Side-chain swaps in a minibinder against FlgN

The target is the flagellar export chaperone FlgN from Arsenophonus.

Target sequence: MTQETLQEILIEQLSQVETLNELLHIEYQLLNAGKVDLLRLNEVTEKKQYWLTALRHSEQKRITSSEQCGSAPPYQQDTTLATIWQKIEPQIKQLYQRNRQNGLILKQHMQLNQEQLGFLKKRHSPALYGEHGQTENIVASGYQVKI

Starting binder sequence: VDFDEARDNLSFIIKAMVLNNIQVRLDKILDKIIKADDDGDDDELEELMEEYEELVEKYEELLEEVEEEEEEEEEED

The predicted pose of the binder on its target:
Amino acid sequence: MTQETLQEILIEQLSQVETLNELLHIEYQLLNAGKVDLLRLNEVTEKKQYWLTALRHSEQKRITSSEQCGSAPPYQQDTTLATIWQKIEPQIKQLYQRNRQNGLILKQHMQLNQEQLGFLKKRHSPALYGEHGQTENIVASGYQVKI
Amino acid sequence: VDFDEARDNLSFIIKAMVLNNIQVRLDKILDKIIKADDDGDDDELEELMEEYEELVEKYEELLEEVEEEEEEEEEED
């Protein structure tokens, strides 16, 4: 296993969070288009998954390297590390803001699709309403996203 | 700057972003469900509904983790 320095890990993380912020901005633009381009949205989602996996791995490496060096965020005993860490933190805040904004738009889209599913279930399964009446009505409400 | 706070923020945002990715997958499966119904393919419809329900359960488990972490602090917007 190649041993990366803590500095190299932090530079890697900074690049990863910057890339994820760019992807969230692209996602926002796709979600706010009048008609959502699902092919493009899926591409962005796959890229986000790739970089989230990379970020999870770099975070594991950071924790391990920090423990081995006896160092911890904000890395104040090493000016180089502290400077990089200070750049990472505002990127994390931006990730929070952009992801939350995109999530709210996605939630609205999901609610519309859940309504379509509900209509589909009524048309496809008249037995659920004809035989069981309302006591067995399985509406898609159990699949709603909380938030 | 708090060491534990910074580490928790990264872990939290990774989970929150995975939630949004699952939402996109759920939406895609739902589009396929609608098409399968239009095509009258009841076998595919049943398979897609099962896949949808399994992914919803996964989403709800992760959402509970995220909501627990978010409640510590206010600043919800």

Every structure described here is a computed model of binder and target, and every outcome is a prediction, not a measurement.

The first mutant, V1S, is predicted to be neutral relative to the starting design, which remains the running best. Position 1 lies in the loop at the binder's N-terminus, where neither valine nor serine keeps a lasting contact with the target. The pose moves and some distant contacts change, to no net effect.

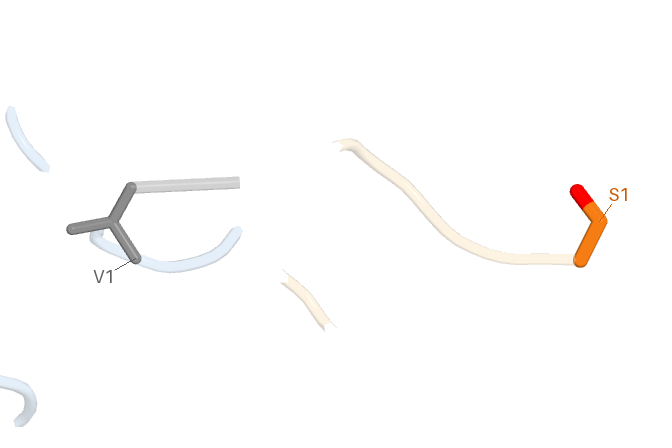
V1S, with the old binder laid onto the new pose and no target residue near enough to draw; close-ups show the old side chain in gray, the new one in orange and target residues in blue. Here and below, any dashes link polar atoms that lie close in one sampled model; the text counts only contacts that most of the models share.

I14S+N20H+L30F is predicted to be strongly deleterious. All three swaps lie in the binder's first helix. Binder I14 rests against target L52, L55 and R56, whereas serine offers only a hydrogen bond to R56. Binder N20 hydrogen-bonds to the side chain and backbone of target N99; histidine loses these bonds and, in a shifted pose, meets target L31 and L41. At position 30, phenylalanine trades target N113 and L117 for Q116 and L120. Lost hydrophobic cover and lost hydrogen bonds are both plausible causes, but cannot be separated here.

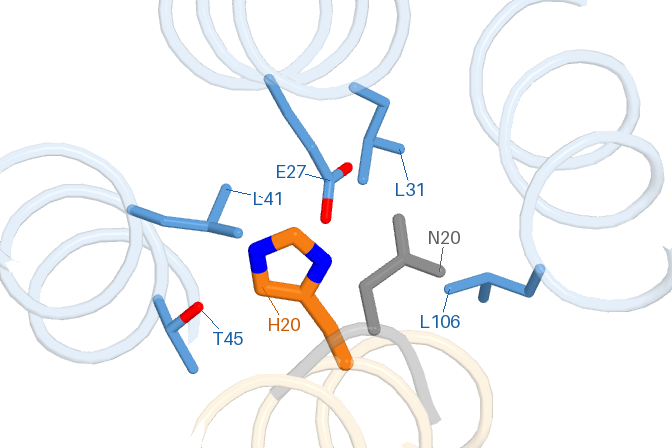
N20H with target E27, L31, L41, T45 and L106, the old binder laid onto the new pose.

For F3P+L10I+E53I, the prediction is neutral. At position 10 in the first helix, isoleucine keeps leucine's contacts with target L55, E59 and I92 and adds Q13 and W85, suggesting that either aliphatic shape fits. Binder position 3 stays off the target, and the new I53 in the second helix only grazes target T135.

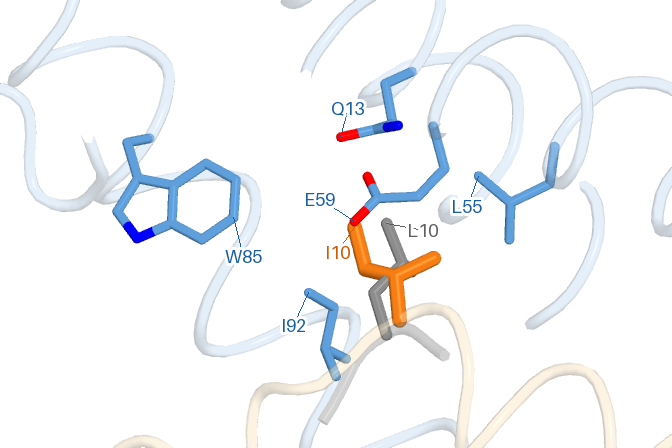
L10I with target Q13, L55, E59, W85 and I92.

V1S+I13V+D77Q is also predicted to be neutral. The terminal swaps have no lasting partners on the target. At position 13 in the first helix, valine still reaches target L95 and Y96 despite being a carbon shorter, so a slightly smaller hydrophobic residue appears sufficient.

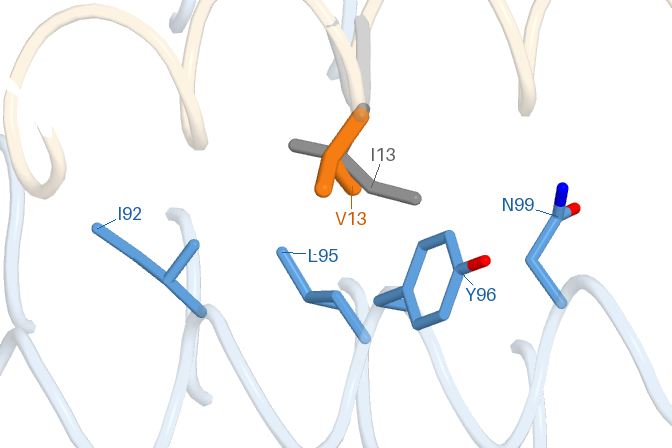
I13V with target I92, L95, Y96 and N99.

The single swap F3E comes out neutral in the prediction. Replacing an aromatic ring with a carboxylate is a large chemical change, but neither residue engages the target steadily from this early part of the first helix, which probably explains the tolerance.

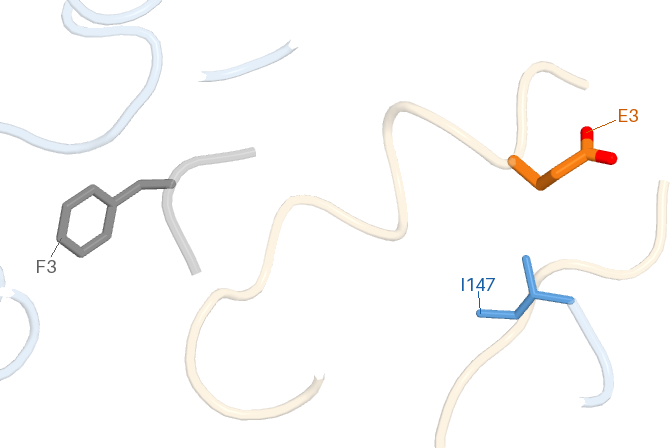
F3E with target I147, the old binder laid onto the new pose.

I34Y is predicted to be neutral. Late in the first helix, isoleucine touches target Q116. Tyrosine extends that contact to target L117 and L120 and hydrogen-bonds to the backbone of N113 and L117 as the pose shifts. The contacts do not explain why these additions bring no benefit.

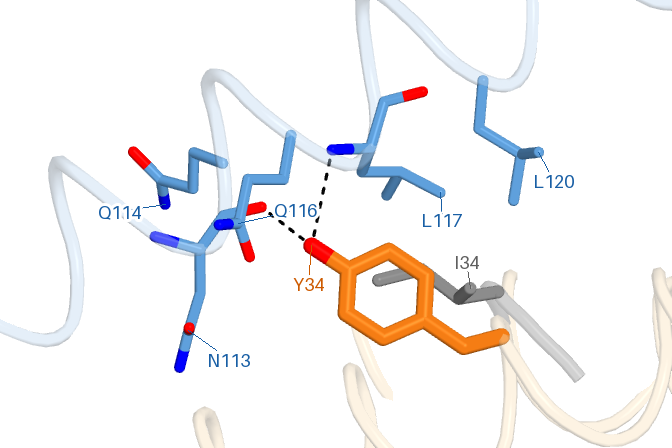
I34Y with target N113, Q114, Q116, L117 and L120.

On its own, M17I has a neutral predicted effect. From the middle of the first helix, methionine reaches a hydrophobic cluster of target L20, L24, L52 and L95, along with N99. The shorter, branched isoleucine keeps target L52 and N99, picks up K48 and loses the rest. Reaching the whole cluster therefore seems dispensable.

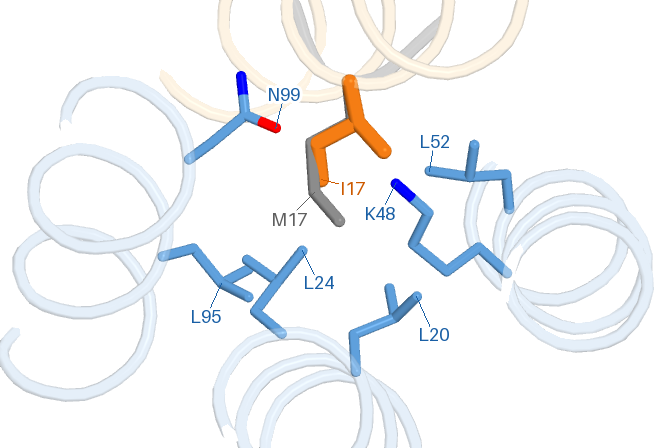
M17I with target L20, L24, K48, L52, L95 and N99.

Q23A is predicted to be beneficial and becomes the running best. Glutamine at this first-helix position only brushes target G103, L106, K107 and M110, while alanine settles against L106 and M110. A methyl group plausibly suits this nonpolar patch better than a long polar amide, and alanine also favors a helix. Elsewhere, binder D31 gains contact with target L38 and binder E53 forms a salt bridge with target K121, although binder Y52 loses its hydrogen bond to target Q114.

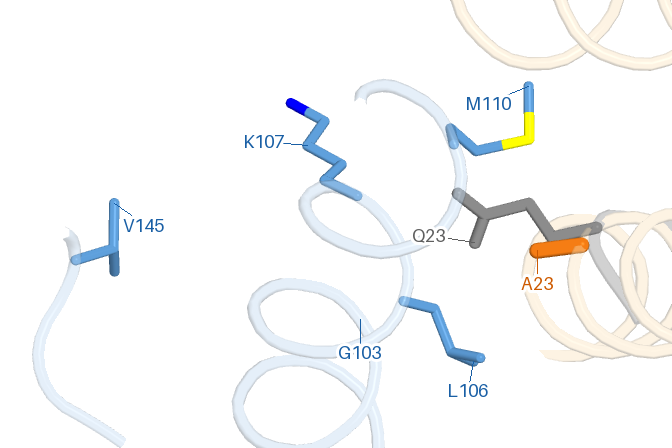
Q23A with target G103, L106, K107, M110 and V145.

Against the new running best, I13V+A23Y+M49T is predicted to be strongly deleterious. Tyrosine at 23 keeps target L106 and M110 and adds K107, but the pose shifts, perhaps to accommodate the ring. In the second helix, binder M49 lies against target L117, L120 and K121; threonine gives these up for H132. Valine at 13 lacks the contact isoleucine now makes with target I92. Since I13V was tolerated earlier, bulk at 23 or lost hydrophobic reach at 49 is the likelier cause.

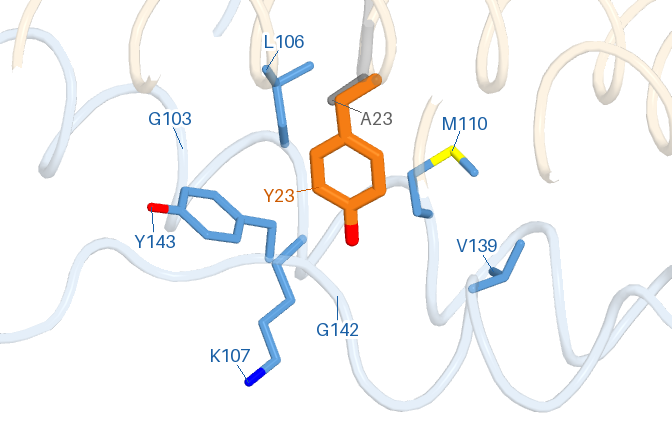
A23Y with target G103, L106, K107, M110, V139, G142 and Y143.

The prediction for I13S+A16V+L30Q is deleterious. Serine at 13 keeps target L95 and gains a backbone hydrogen bond to N99, but loses I92 and Y96. Valine at 16 touches target N99 without alanine's backbone hydrogen bond, and binder N20 also loses a bond to that residue. Glutamine at 30 stays by target N113 and hydrogen-bonds to Q116. Making hydrophobic positions polar may be the cost, as may disturbing the bonds around target N99.

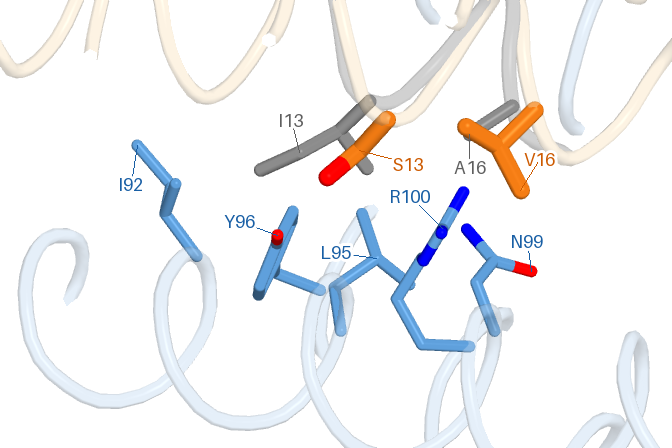
I13S and A16V with target I92, L95, Y96, N99 and R100.

K28L+D42W+Y59T is predicted to be strongly deleterious. Leucine at 28 in the first helix adds target L38 and L41 to lysine's contact with N42. In the second helix, binder D42 only skims target H124, while tryptophan engages target L128. Binder Y59 leans on target M110, a contact that threonine cannot keep and that binder L26 also loses in the shifted pose. Uncovering this methionine is a reasonable suspect, though no swap is isolated.

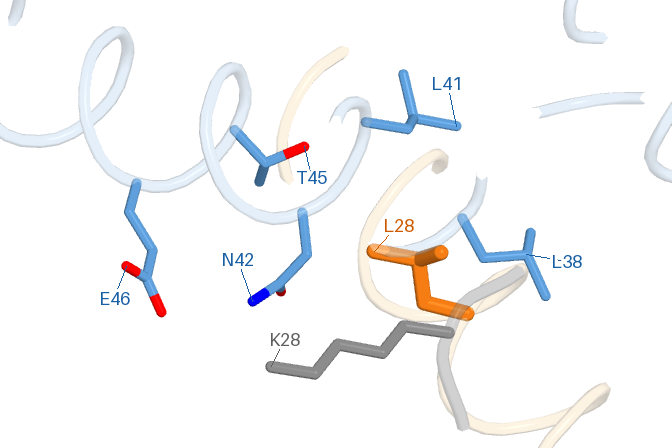
K28L with target L38, L41, N42, T45 and E46.

L10I+A16K+L30M is predicted to be beneficial, and all three swaps join Q23A in the running best. Isoleucine at 10 keeps target L55, E59 and I92. Lysine at 16 preserves the backbone hydrogen bond to target N99 and adds contact with Y96, whose ring could suit its long side chain. Methionine at 30 retains target N113 and Q116 and extends to L117. Binder N9 also gains a backbone hydrogen bond to target Y96. Because L10I appeared earlier in a neutral mutant, the gain more likely comes from 16 or 30, but neither is tested alone.

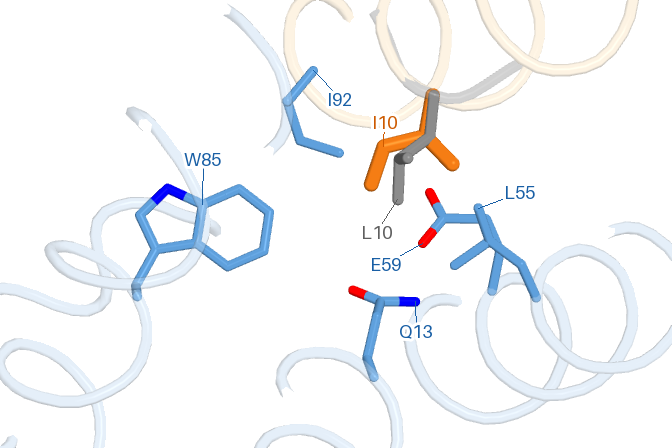
L10I with target Q13, L55, E59, W85 and I92.

M17I+E60Y+D77Q has a strongly deleterious predicted effect. The binder adopts a different pose, with residue 17 leaving the leucine cluster for target L41 and L106. Binder E60 in the second helix has no lasting partner, but tyrosine there hydrogen-bonds to the backbone of target L117 and K121 and rests on L120 and K121. Both other swaps were tolerated before, so the tyrosine may be favoring a competing arrangement.

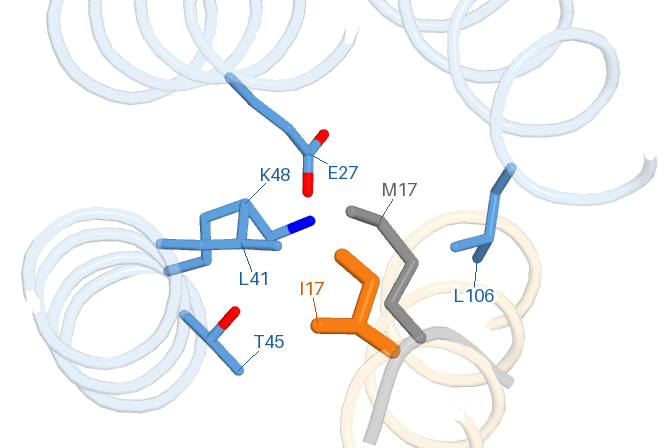
M17I with target E27, L41, T45, K48 and L106, the old binder laid onto the new pose.

M17Q+V24Y+D27S is predicted to be deleterious. Glutamine at 17 hydrogen-bonds to target K48 and keeps only L52 of the leucine cluster. Further along the first helix, tyrosine at 24 retains valine's contacts with target L41, T45 and L106 and adds a hydrogen bond to target E27. Serine at 27 loses aspartate's bonds to target H109 and N113 and touches L38 instead. The new polar bonds apparently do not repay the losses, and bulk at 24 may contribute.

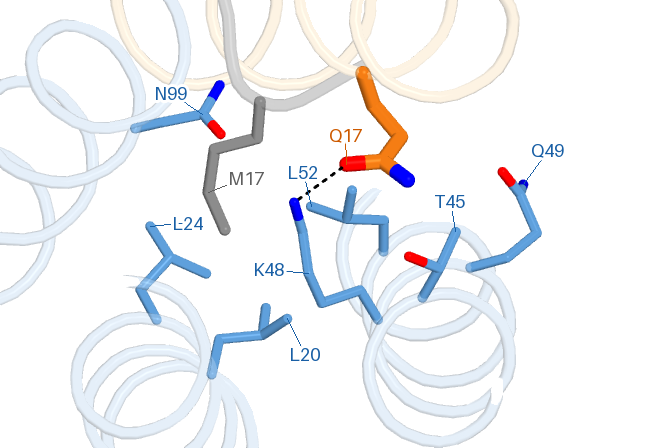
M17Q with target L20, L24, T45, K48, Q49, L52 and N99.

With R7K+M17I+D27S, the predicted effect is neutral. Lysine at 7 in the first helix touches target I63 as arginine does, and isoleucine at 17 again meets target K48, L52 and N99. Serine at 27 loses target H109 but here keeps a hydrogen bond to N113. Its acceptance suggests that M17Q or V24Y contributes more to the preceding mutant's decline.

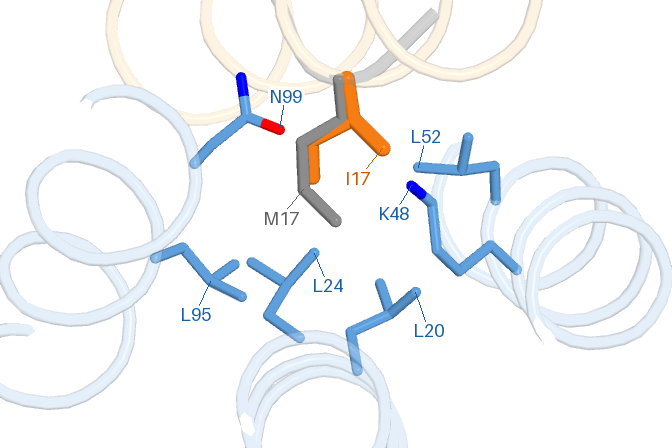
M17I with target L20, L24, K48, L52, L95 and N99.

M17I+K28L+V56Q is likewise predicted to be neutral. Isoleucine at 17 makes the same shorter set of contacts, leucine at 28 adds target L38 to N42, and glutamine at 56 in the second helix reaches target Q114 where valine has no partner. Losses elsewhere, including binder A23 against target M110, may offset these gains. Tolerance of K28L points toward D42W or Y59T as the earlier problem.

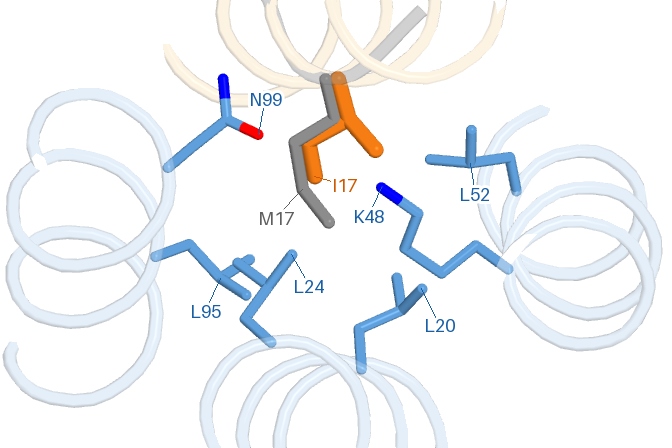
M17I with target L20, L24, K48, L52, L95 and N99.

The prediction for D2L+E53Q+E73D is neutral. Binder positions 2 and 73, near opposite ends of the chain, stay clear of the target. Glutamine at 53 loses both the salt bridge to target K121 and the contact with L117, so that charge pair appears to contribute little.

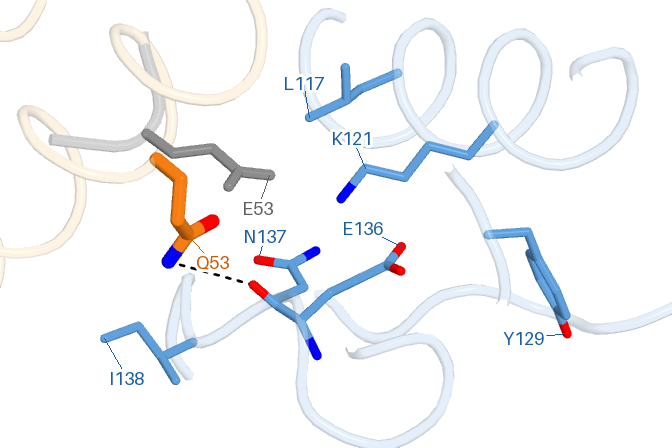
E53Q with target L117, K121, Y129, E136, N137 and I138.

I33N+D37N+Y59F is predicted to be strongly deleterious. Late in the first helix, binder D37 touches target L120 and forms a salt bridge with R123; uncharged asparagine does neither. Binder I33 lightly brushes target L117 and L120, while its replacement meets L128. Phenylalanine at 59 leaves target M110 for L117. The pose shifts, and even distant binder A6 and R7 lose their partners. The lost charge is a plausible cause, but position 59 again falls under suspicion, and I33N cannot be excluded.

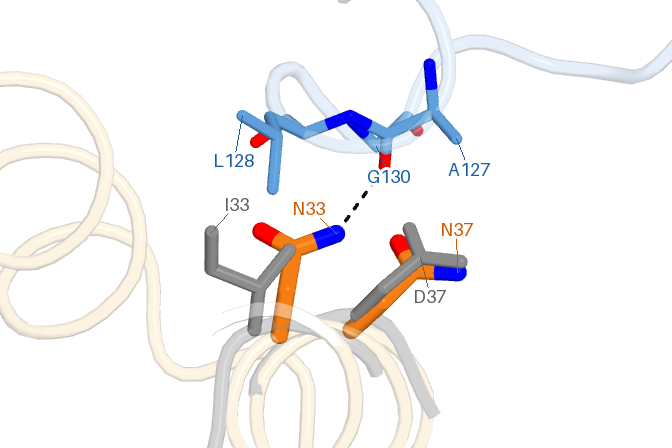
D37N and I33N with target A127, L128 and G130, the old binder laid onto the new pose.

V1F is predicted to be neutral. Phenylalanine reaches target P74 where valine has no lasting contact, but a peripheral touch from a presumably mobile terminus seems to add little.

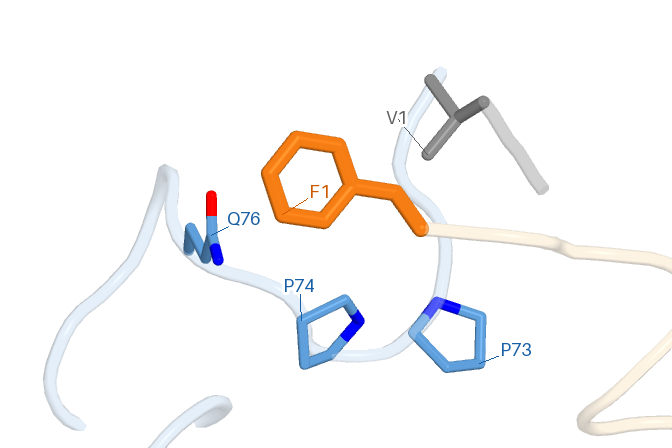
V1F with target P73, P74 and Q76, the old binder laid onto the new pose.

The best design overall is L10I+A16K+Q23A+L30M, which is predicted to improve on the start and has a confidently modeled interface.

Final binder sequence: VDFDEARDNISFIIKKMVLNNIAVRLDKIMDKIIKADDDGDDDELEELMEEYEELVEKYEELLEEVEEEEEEEEEED

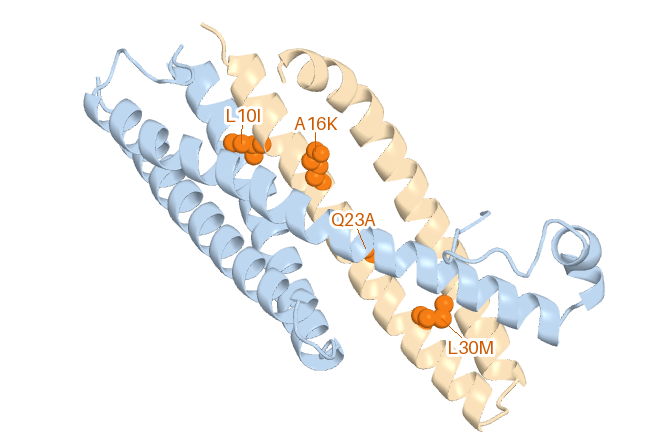
The whole final complex, with the target in pale blue, the binder in pale orange and the side chains that differ from the start as orange spheres.

The predictions favor a long first helix that presents aliphatic side chains to the target's nonpolar surface. That means leucine or isoleucine at binder position 10 against target L55 and I92, isoleucine or valine at 13 against target L95 and Y96, isoleucine at 14 against target L52 and L55, and methionine or isoleucine at 17 by target L52. Alanine at 23, facing target L106 and M110, is the only improvement traced to a single swap, and valine is retained beside it at 24. Lysine at 16 by target Y96 and methionine at 30 by target L117 are favored as part of a group.

The favored designs also keep binder N20 hydrogen-bonded to target N99, binder N21 (never varied) bonded to target K48 and Q49, and binder D37 paired with target R123. From the second helix, binder M49 covers target L117 and L120, and binder Y59 covers target M110. The termini and the charge at 53 seem to matter little. Although the evidence comes from combined swaps, the predictions argue against polar residues at 13, 14 and 17, aromatic bulk at 23, 24, 30 and 60, and disturbing binder N20, D37, M49 or Y59. Added contacts alone do not reliably bring a predicted gain, and both beneficial mutants add theirs while preserving the pose.